Interviewer: The target is transcription elongation factor GreAB from a Chitinophagaceae bacterium: MLTQQKPIVLSKQDHGLITEYLRNGTWLKPSDQPNAIQLEAELKRAEIVDNSDLPSDVVSLNSSVTVKEMRSGSRMTLKIVIPELANVKEKRISILSPIGTALIGFRKADVVQWTVPSGEKTFLIEDVKHETARAMS

The starting binder is a nanobody, numbered sequentially: QVQLQESGGGLVQAGGSLRLSCVASGRSFSGDVTVWFRQAPGKERKFVAAILGTITQYAESVKGRFTISRDNAKNTVHLQMNSLKPEDTAVYYCHSAEANREPSYWGKGTQVTVSS

Structure prediction before any mutation:
């Protein structure tokens, strides 16, 4: 391999929580299985840091992420959450969704690309903002 | 070894223009998303403009005043900054990356100071 891909960066807390959700399997729809498999592989390679050492520009659970889709120019701000807290109307997106899986553990300025039925989409992570407490709702 | 080097910054009066350049060595820009970010004192780095191939994107605050472009022959990305305002004062950083887990690169930054 000429270029080694960099690992995602996660806090101990987030890594543990996401791992537990994947191992229990109780919220996986059949359509989520490919994303769950990909996320499990990424978790095995993740750079795990203490909660206090997580860089402020890393996409984590409950952070607000602003992305720009390069082709369309569409800009959206969303929060990546555990599945039970997902609510599309409030822009809370499940970690097990395609976009949640694609973004977790990346940093501001990173470029994320994945293939959807309509073609390949390229997103620039414009901004990441962290909240100090996790919401149950 | 990949390096990005910005140039073209300086002191300019409000209403003036500057042209920034970002030159890559050890890597071609042609497959990358190349982005200008800026950082004012005490503030976070903020997105300014991005280019991917012929696709360009801008922060709302700079649309109509700034133009990003790429010169493939010189492996250089430019930021033409017109109608400069004191609010544009910042260190401007060039960043370039392929998608996903591929390595990405920051330049060291170039200072732009717009006096009123």
């Amino acid at each position: 391999m000429l270029t080694q891909q960099k690992p995602i960066v996660l806090s101990k807390q987030d890594h543990g929580l996401i791992t537990e959700y994947l191992r229990n399997g109780t919220w996986l729809k059949p359509s989520d299985q490919p994303n769950a498999i990909q996320l499990e592989a990424e978790l095995k390679r993740a750079e795990i840091v203490d909660n206090s050492d997580l860089p402020s520009d890393v996409v984590s659970l409950n952070s607000s992420v602003t992305v720009k889709e390069m082709r369309s120019g569409s800009r959206m701000t969303l929060k990546i959450v555990i599945p039970e807290l997902a609510n599309v109307k409030e822009k809370r997106i499940s970690i097990l969704s395609p976009i949640g899986t694609a973004l977790i553990g990346f940093r501001k300025a990173d470029v994320v690309q994945w293939t959807v039925p309509s073609g390949e989409k390229t997103f620039l992570i414009e901004d990441v903002k962290h909240e100090t407490a996790r919401a149950m709702s | 070894q990949v390096q990005l080097q910005e140039s073209g910054g300086g002191l300019v009066q409000a209403g003036g223009s500057l042209r920034l350049s970002c030159v890559a060595s050890g890597r071609s820009f042609s497959g990358d998303v190349t982005v200008w970010f800026r950082q004012a004192p005490g503030k976070e780095r903020k997105f300014v403009a991005a280019i991917l191939g012929t696709i360009t994107q801008y922060a709302e605050s700079v649309k109509g005043r700034f133009t990003i472009s790429r010169d493939n022959a010189k492996n250089t990305v430019h930021l033409q900054m017109n109608s400069l305002k004191p609010e544009d004062t910042a260190v401007y950083y060039c960043h370039s990356a392929e998608a996903n887990r591929e390595p990405s690169y920051w330049g060291k930054g170039t200072q732009v100071t717009v006096s009123s």

Designer: All structures and effects on binding here are computed from a model's assessment of the interface, not measured.

Interviewer: What does L52W/R101L/E102G do?

Designer: Binder Leu52 rests on target Met70, and binder Glu102 grazes target Gln5 and Lys6. Binder Arg101 touches the target's Gln5 and Phe106, bonds with its Lys6 backbone and forms a salt bridge with its Glu42.

Predicted affinity rises, and this mutant becomes the working design. The tryptophan spans target Met70, Arg71 and Thr122. The new leucine loses the salt bridge but keeps the backbone bond and reaches target Ile8. Broader nonpolar packing may explain the gain, though no swap is isolated.

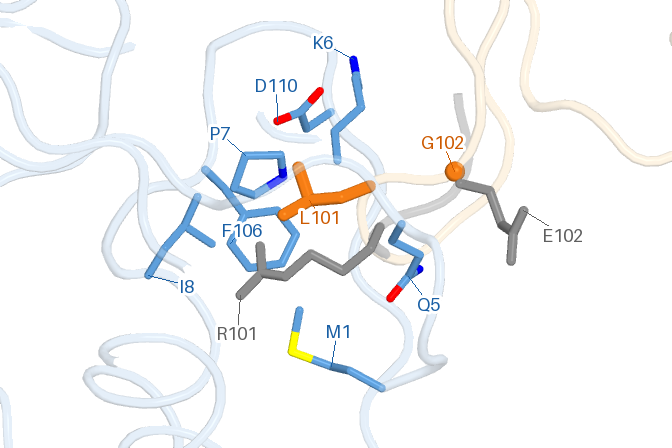
R101L/E102G near target Lys6, Ile8 and Phe106, with old side chains gray, new ones orange and target residues blue. Each close-up shows one of several predicted models, with close polar atoms joined by dashes; the text goes by what most predictions agree on, which may be fewer bonds.

Interviewer: And T34M/W52Y/G53E?

Designer: Binder Thr34 and Gly53 have no steady partners, while Trp52 covers the target's Met70 patch. Predicted affinity is about level, so the working design stays. The tyrosine trades target Arg71 for a hydrogen bond to target Gln113, and the glutamate pairs with that arginine. Gains and losses may cancel.

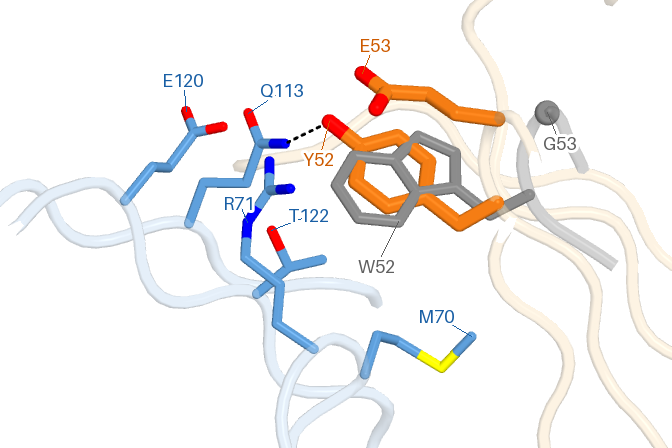
W52Y/G53E near target Met70, Arg71 and Gln113.

Interviewer: What about Y58W/N100R/S104F?

Designer: Binder Tyr58 brushes target Lys68, and binder Ser104 hydrogen-bonds to target Lys6. Binder Asn100 bonds with the target's Gln5 and the backbones of its Val111 and Gln113. This mutant badly underperforms in silico. It cannot be placed reliably on the target, so I can only guess that bulkier side chains disrupt those bonds.

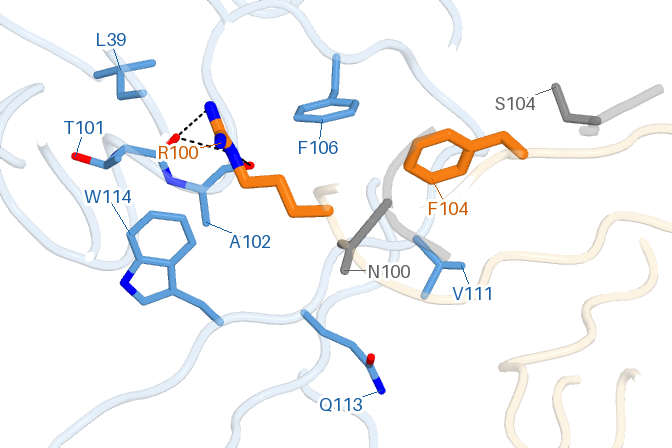
N100R/S104F with target Phe106, Val111 and Gln113.

Interviewer: How does A99P/N100E/L101V fare?

Designer: Binder Ala99 lies against target Val111 and Gln113, followed by the hydrogen-bonding Asn100 and by Leu101, which sits on target Ile8 and Phe106. Predicted affinity falls steeply, with no dependable pose. Changing three consecutive residues may distort this stretch of the binder's CDR3 loop.

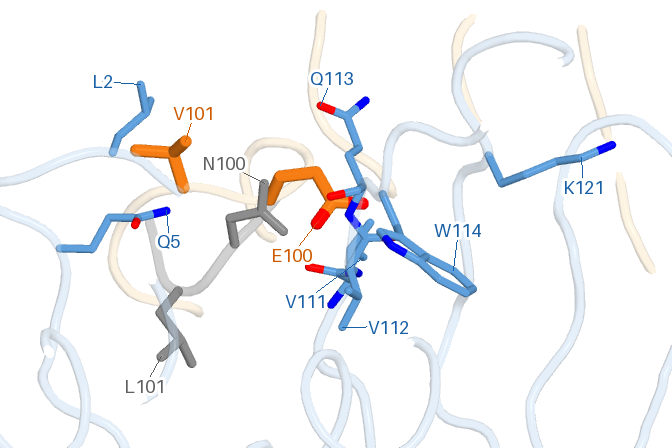
N100E/L101V laid onto the earlier design's pose, near target Val111 and Gln113.

Interviewer: What happens with W52Y/Y58R/L101M?

Designer: Binder Trp52 and Leu101 cover the target's Met70 and Phe106 patches, and binder Tyr58 just reaches target Lys68. Predicted affinity falls sharply, and the binding arrangement is uncertain. The tyrosine at 52 was tolerated earlier, which points toward the other swaps. An arginine near that lysine could be repelled.

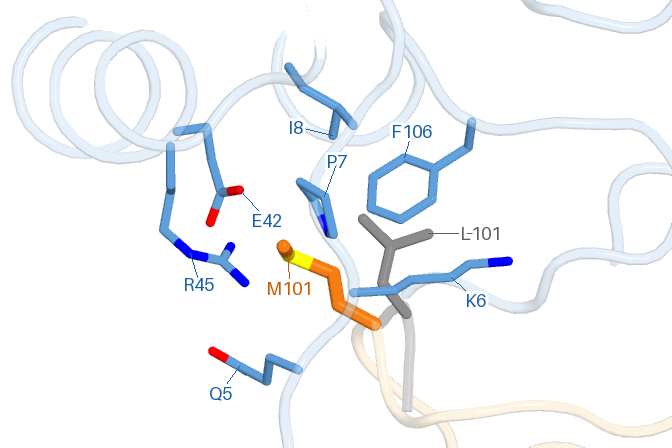
L101M with target Lys6, Ile8 and Phe106.

Interviewer: And W52Y/L101R?

Designer: The same binder tryptophan and leucine are replaced on those two patches. Predicted affinity hardly moves, and neither swap is kept. The tyrosine holds target Met70 and Thr122, while the arginine regains its salt bridge to target Glu42. Leucine therefore seems dispensable at 101, where charge pairing may substitute for some packing.

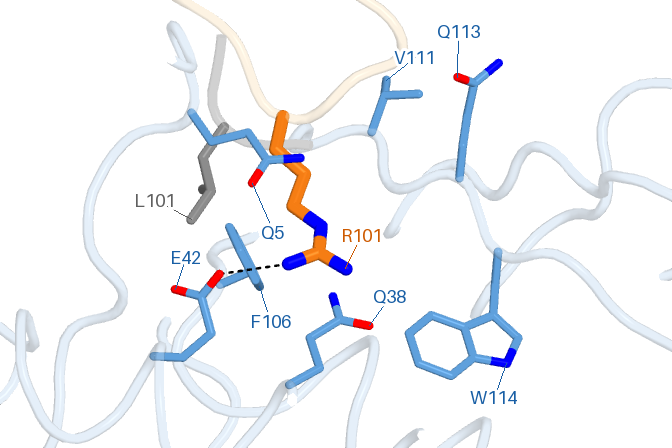
L101R near target Glu42, Phe106 and Val111.

Interviewer: What comes of I55E/H95Q/A97V?

Designer: Binder Ile55 leans on target Met70 and Arg71. Binder His95 rests on target Ala109, and binder Ala97 skims target Ala109 and Val111. The mutant underperforms in silico by a wide margin and has no trustworthy pose. Lost packing or crowding by the branched valine could be responsible.

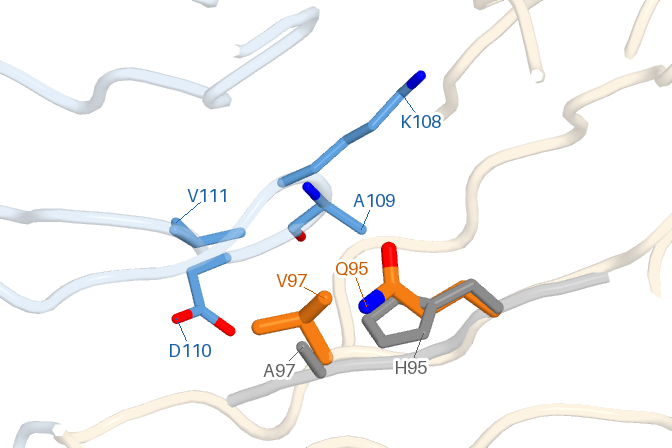
H95Q/A97V laid onto the earlier design's pose, near target Ala109 and Val111.

Interviewer: How about G31K/E98L/A99P?

Designer: Binder Gly31 has no steady contact, Glu98 only grazes target Val111, and binder Ala99 sits on target Val111 and Gln113. This mutant outperforms the working design in silico and replaces it. The proline keeps alanine's partners, while the lysine and leucine make no lasting contact. Proline may stiffen the loop, but the contacts don't explain the gain. Its presence here suggests that the other swaps hurt A99P/N100E/L101V.

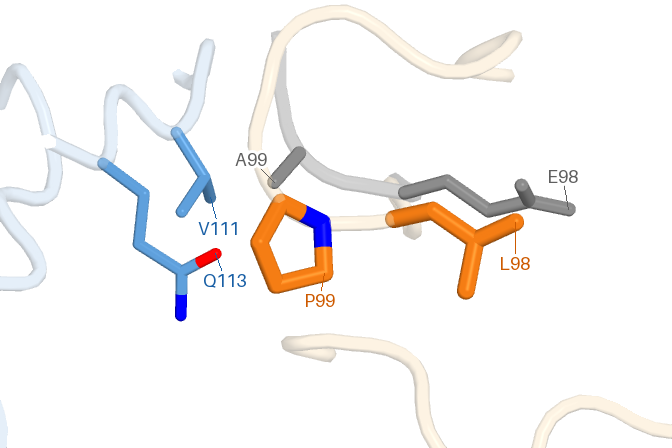
E98L/A99P near target Val111 and Gln113.

Interviewer: What does W52Y/Q57Y/L101F do?

Designer: Binder Gln57 lies against target Lys68 and Met70 and hydrogen-bonds to the methionine's backbone. Binder Trp52 shares that patch, and Leu101 now touches target Gln4, Ile8 and Phe106. There is a large fall in predicted affinity, without a clear docking position. Losing glutamine's bond is one possible cause, and fitting bulky rings is another.

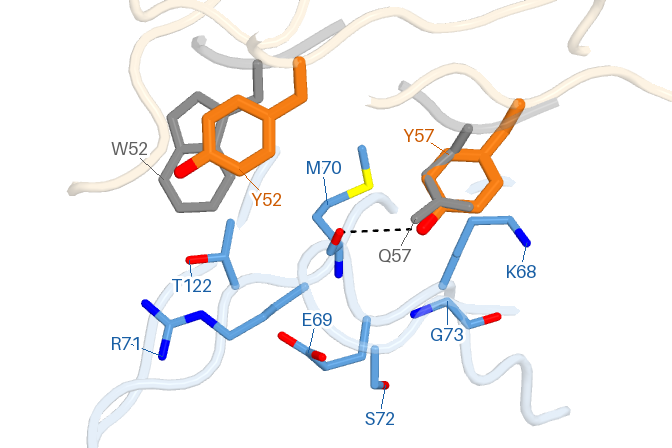
W52Y/Q57Y with target Lys68, Met70 and Arg71.

Interviewer: And L98F/N100R?

Designer: Binder Leu98 has no regular partner, whereas Asn100 bonds to the target backbone at Val111 and Gln113. Predicted affinity falls. The arginine still touches Gln113 but loses both bonds, and binder Leu101 slips off target Gln4 and Phe106. The phenylalanine makes no steady contact, so the asparagine's loss is the likelier cause.

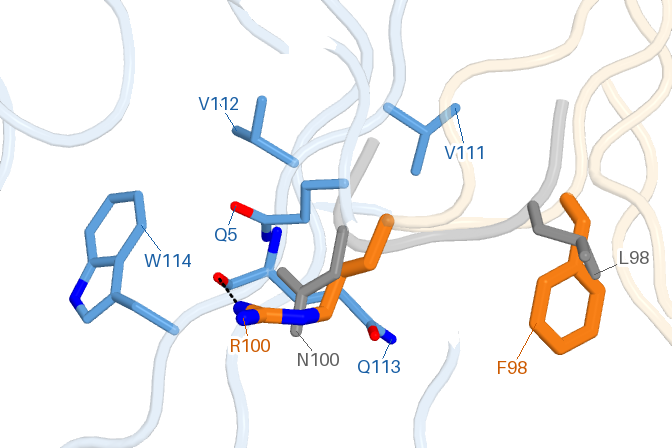
L98F/N100R near target Val111 and Gln113.

Interviewer: Where does V33M/W52S/Q57N land?

Designer: Binder Val33 contacts target Val111, while binder Trp52 and Gln57 hold target Met70. The mutant underperforms heavily in silico, and its placement is unresolved. Serine offers far less packing surface than tryptophan, and asparagine may be too short to make glutamine's bond.

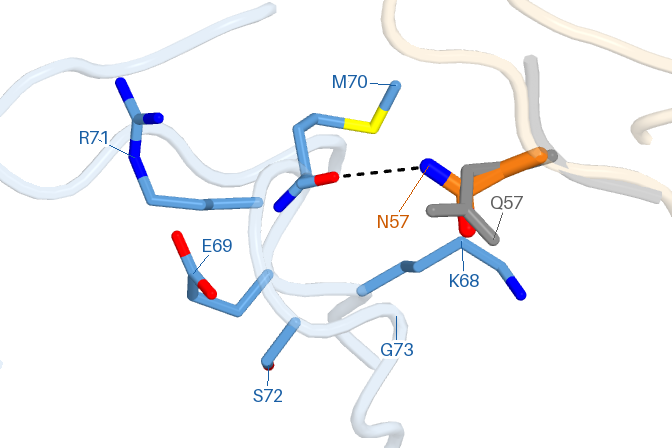
Q57N with target Lys68, Glu69 and Met70.

Interviewer: What about V33G/L101K?

Designer: Binder Val33 sits on target Val111, and binder Leu101 on target Gln4, Ile8 and Phe106. Predicted affinity falls a long way. The glycine loses valine's contact. The lysine keeps Phe106 and pairs with target Glu42, much as the tolerated arginine did, so I suspect the missing valine more.

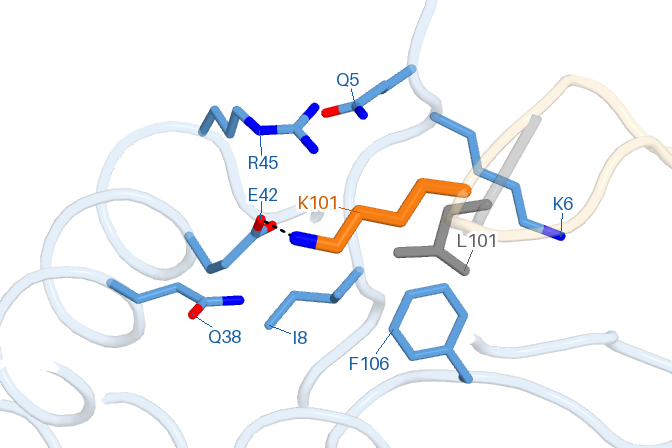
L101K near target Lys6, Glu42 and Phe106.

Interviewer: How does I55D/Q57T/N100L do?

Designer: Binder Ile55 touches target Met70 and Arg71, and the binder's Gln57 and Asn100 both bond to target backbone. In silico it underperforms severely, giving no credible pose. Removing both amide side chains may loosen two separate anchors at once.

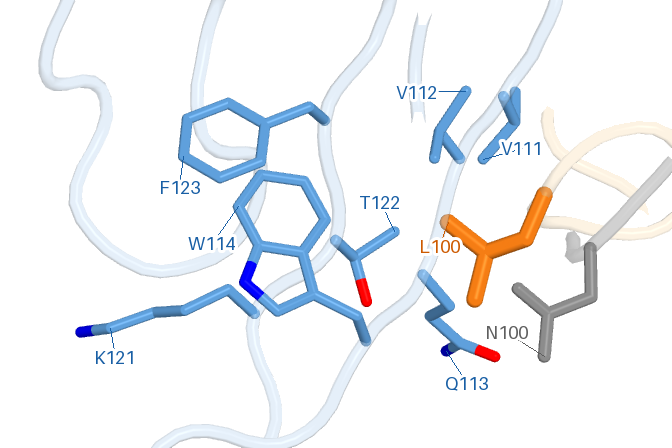
N100L laid onto the earlier design's pose, near target Val111 and Gln113.

Interviewer: And T34M/T56P?

Designer: Neither binder threonine has a steady target contact. Predicted affinity rises, making this the working design. The new residues also stay off the target, but binder His95 gains a bond to target Ala109's backbone, binder Ala97 settles on target Val111, and binder Asn100 bonds to target Gln5 again. Some packing elsewhere is lost.

The effect is probably indirect, through loop shape. The same His95 and Ala97 contacts appeared in T34M/W52Y/G53E without a gain, so neither they nor the methionine can take sole credit.

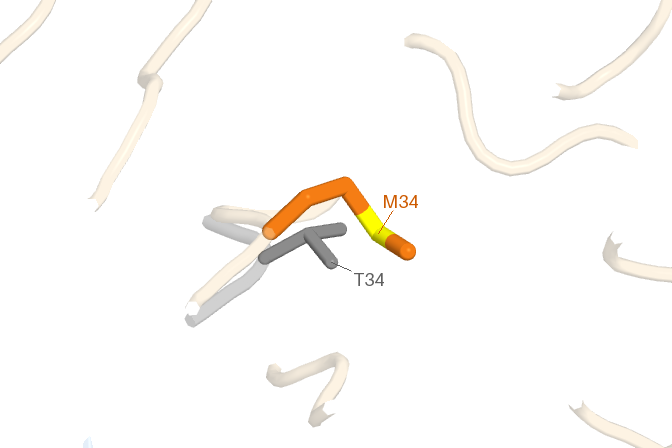
T34M, with no target residue close enough to be drawn.

Interviewer: What happens with W52K/Q57D/H95Y?

Designer: Binder Trp52 and Gln57 hold the target's Met70 patch, and binder His95 touches and bonds to target Ala109. Predicted affinity falls drastically, leaving no reliable contacts to inspect. The lysine may be repelled by target Arg71, and the other swaps may break bonds to the target backbone.

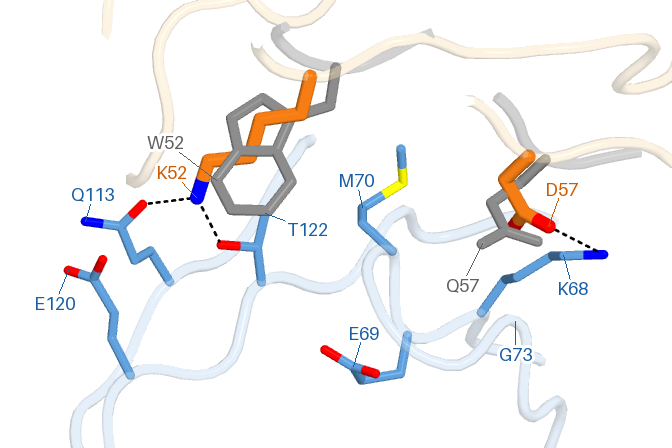
W52K/Q57D with target Lys68, Met70 and Thr122.

Interviewer: What about Q57Y/Y58Q/N100H?

Designer: Binder Gln57 bonds to target Met70, the backbone of binder Tyr58 to target Lys68, and binder Asn100 to target Gln5, Val111 and Gln113. The mutant greatly underperforms in silico, with no convincing pose. Rings at 57 and 100 may fail to reproduce the amides' bonding geometry.

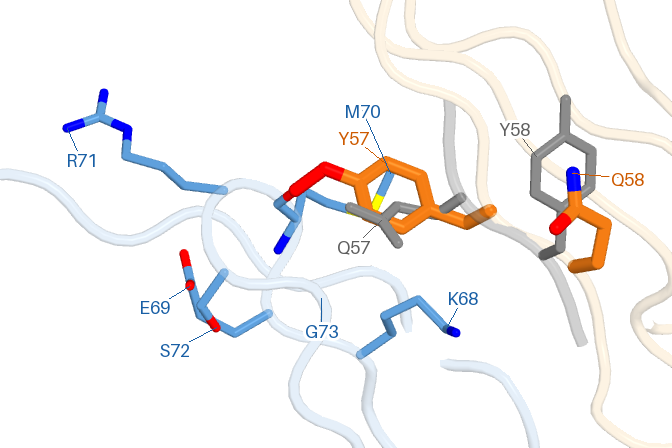
Q57Y/Y58Q with target Lys68, Met70 and Arg71.

Interviewer: Which design is best overall?

Designer: The one carrying L52W/R101L/E102G, G31K/E98L/A99P and T34M/T56P. Its predicted affinity is far above the start's, and its interface is modelled with confidence: QVQLQESGGGLVQAGGSLRLSCVASGRSFSKDVMVWFRQAPGKERKFVAAIWGTIPQYAESVKGRFTISRDNAKNTVHLQMNSLKPEDTAVYYCHSALPNLGPSYWGKGTQVTVSS

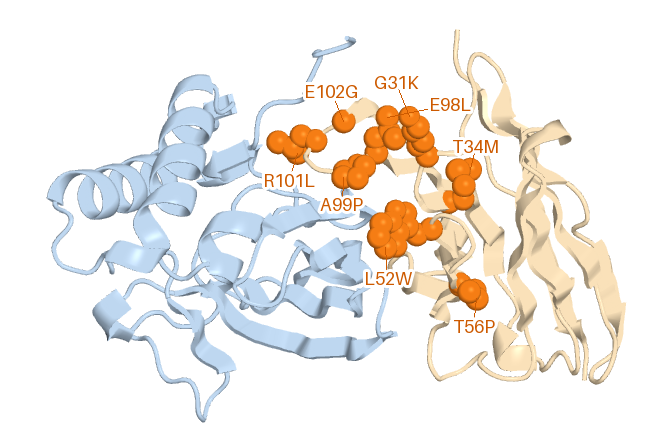
The final complex, with the target pale blue, the binder pale orange and side chains that differ from the start as orange spheres.

Interviewer: So what does this target want from a binder?

Designer: The predictions favor nonpolar packing combined with hydrogen bonds to the target's backbone. On the binder, that means tryptophan or tyrosine at 52 over target Met70, Val33 and a compact residue at 99 against target Val111, and leucine or arginine at 101 beside target Phe106. They favor keeping binder Gln57, His95 and Asn100 to bond with the backbone at target Met70, Ala109, Val111 and Gln113. The binder's framework aromatics Phe37, Phe47 and Trp106 add packing, and its Glu44 pairs with target Lys129, though none of these was varied.

Avoid stripping the binder's side chain at 33, putting a small or charged residue at 52, or replacing its Ile55, Gln57, Tyr58, His95 or Asn100. Every mutant that does so underperforms in silico, although each carries other swaps too. Loop positions that make little target contact appear to offer more room for change.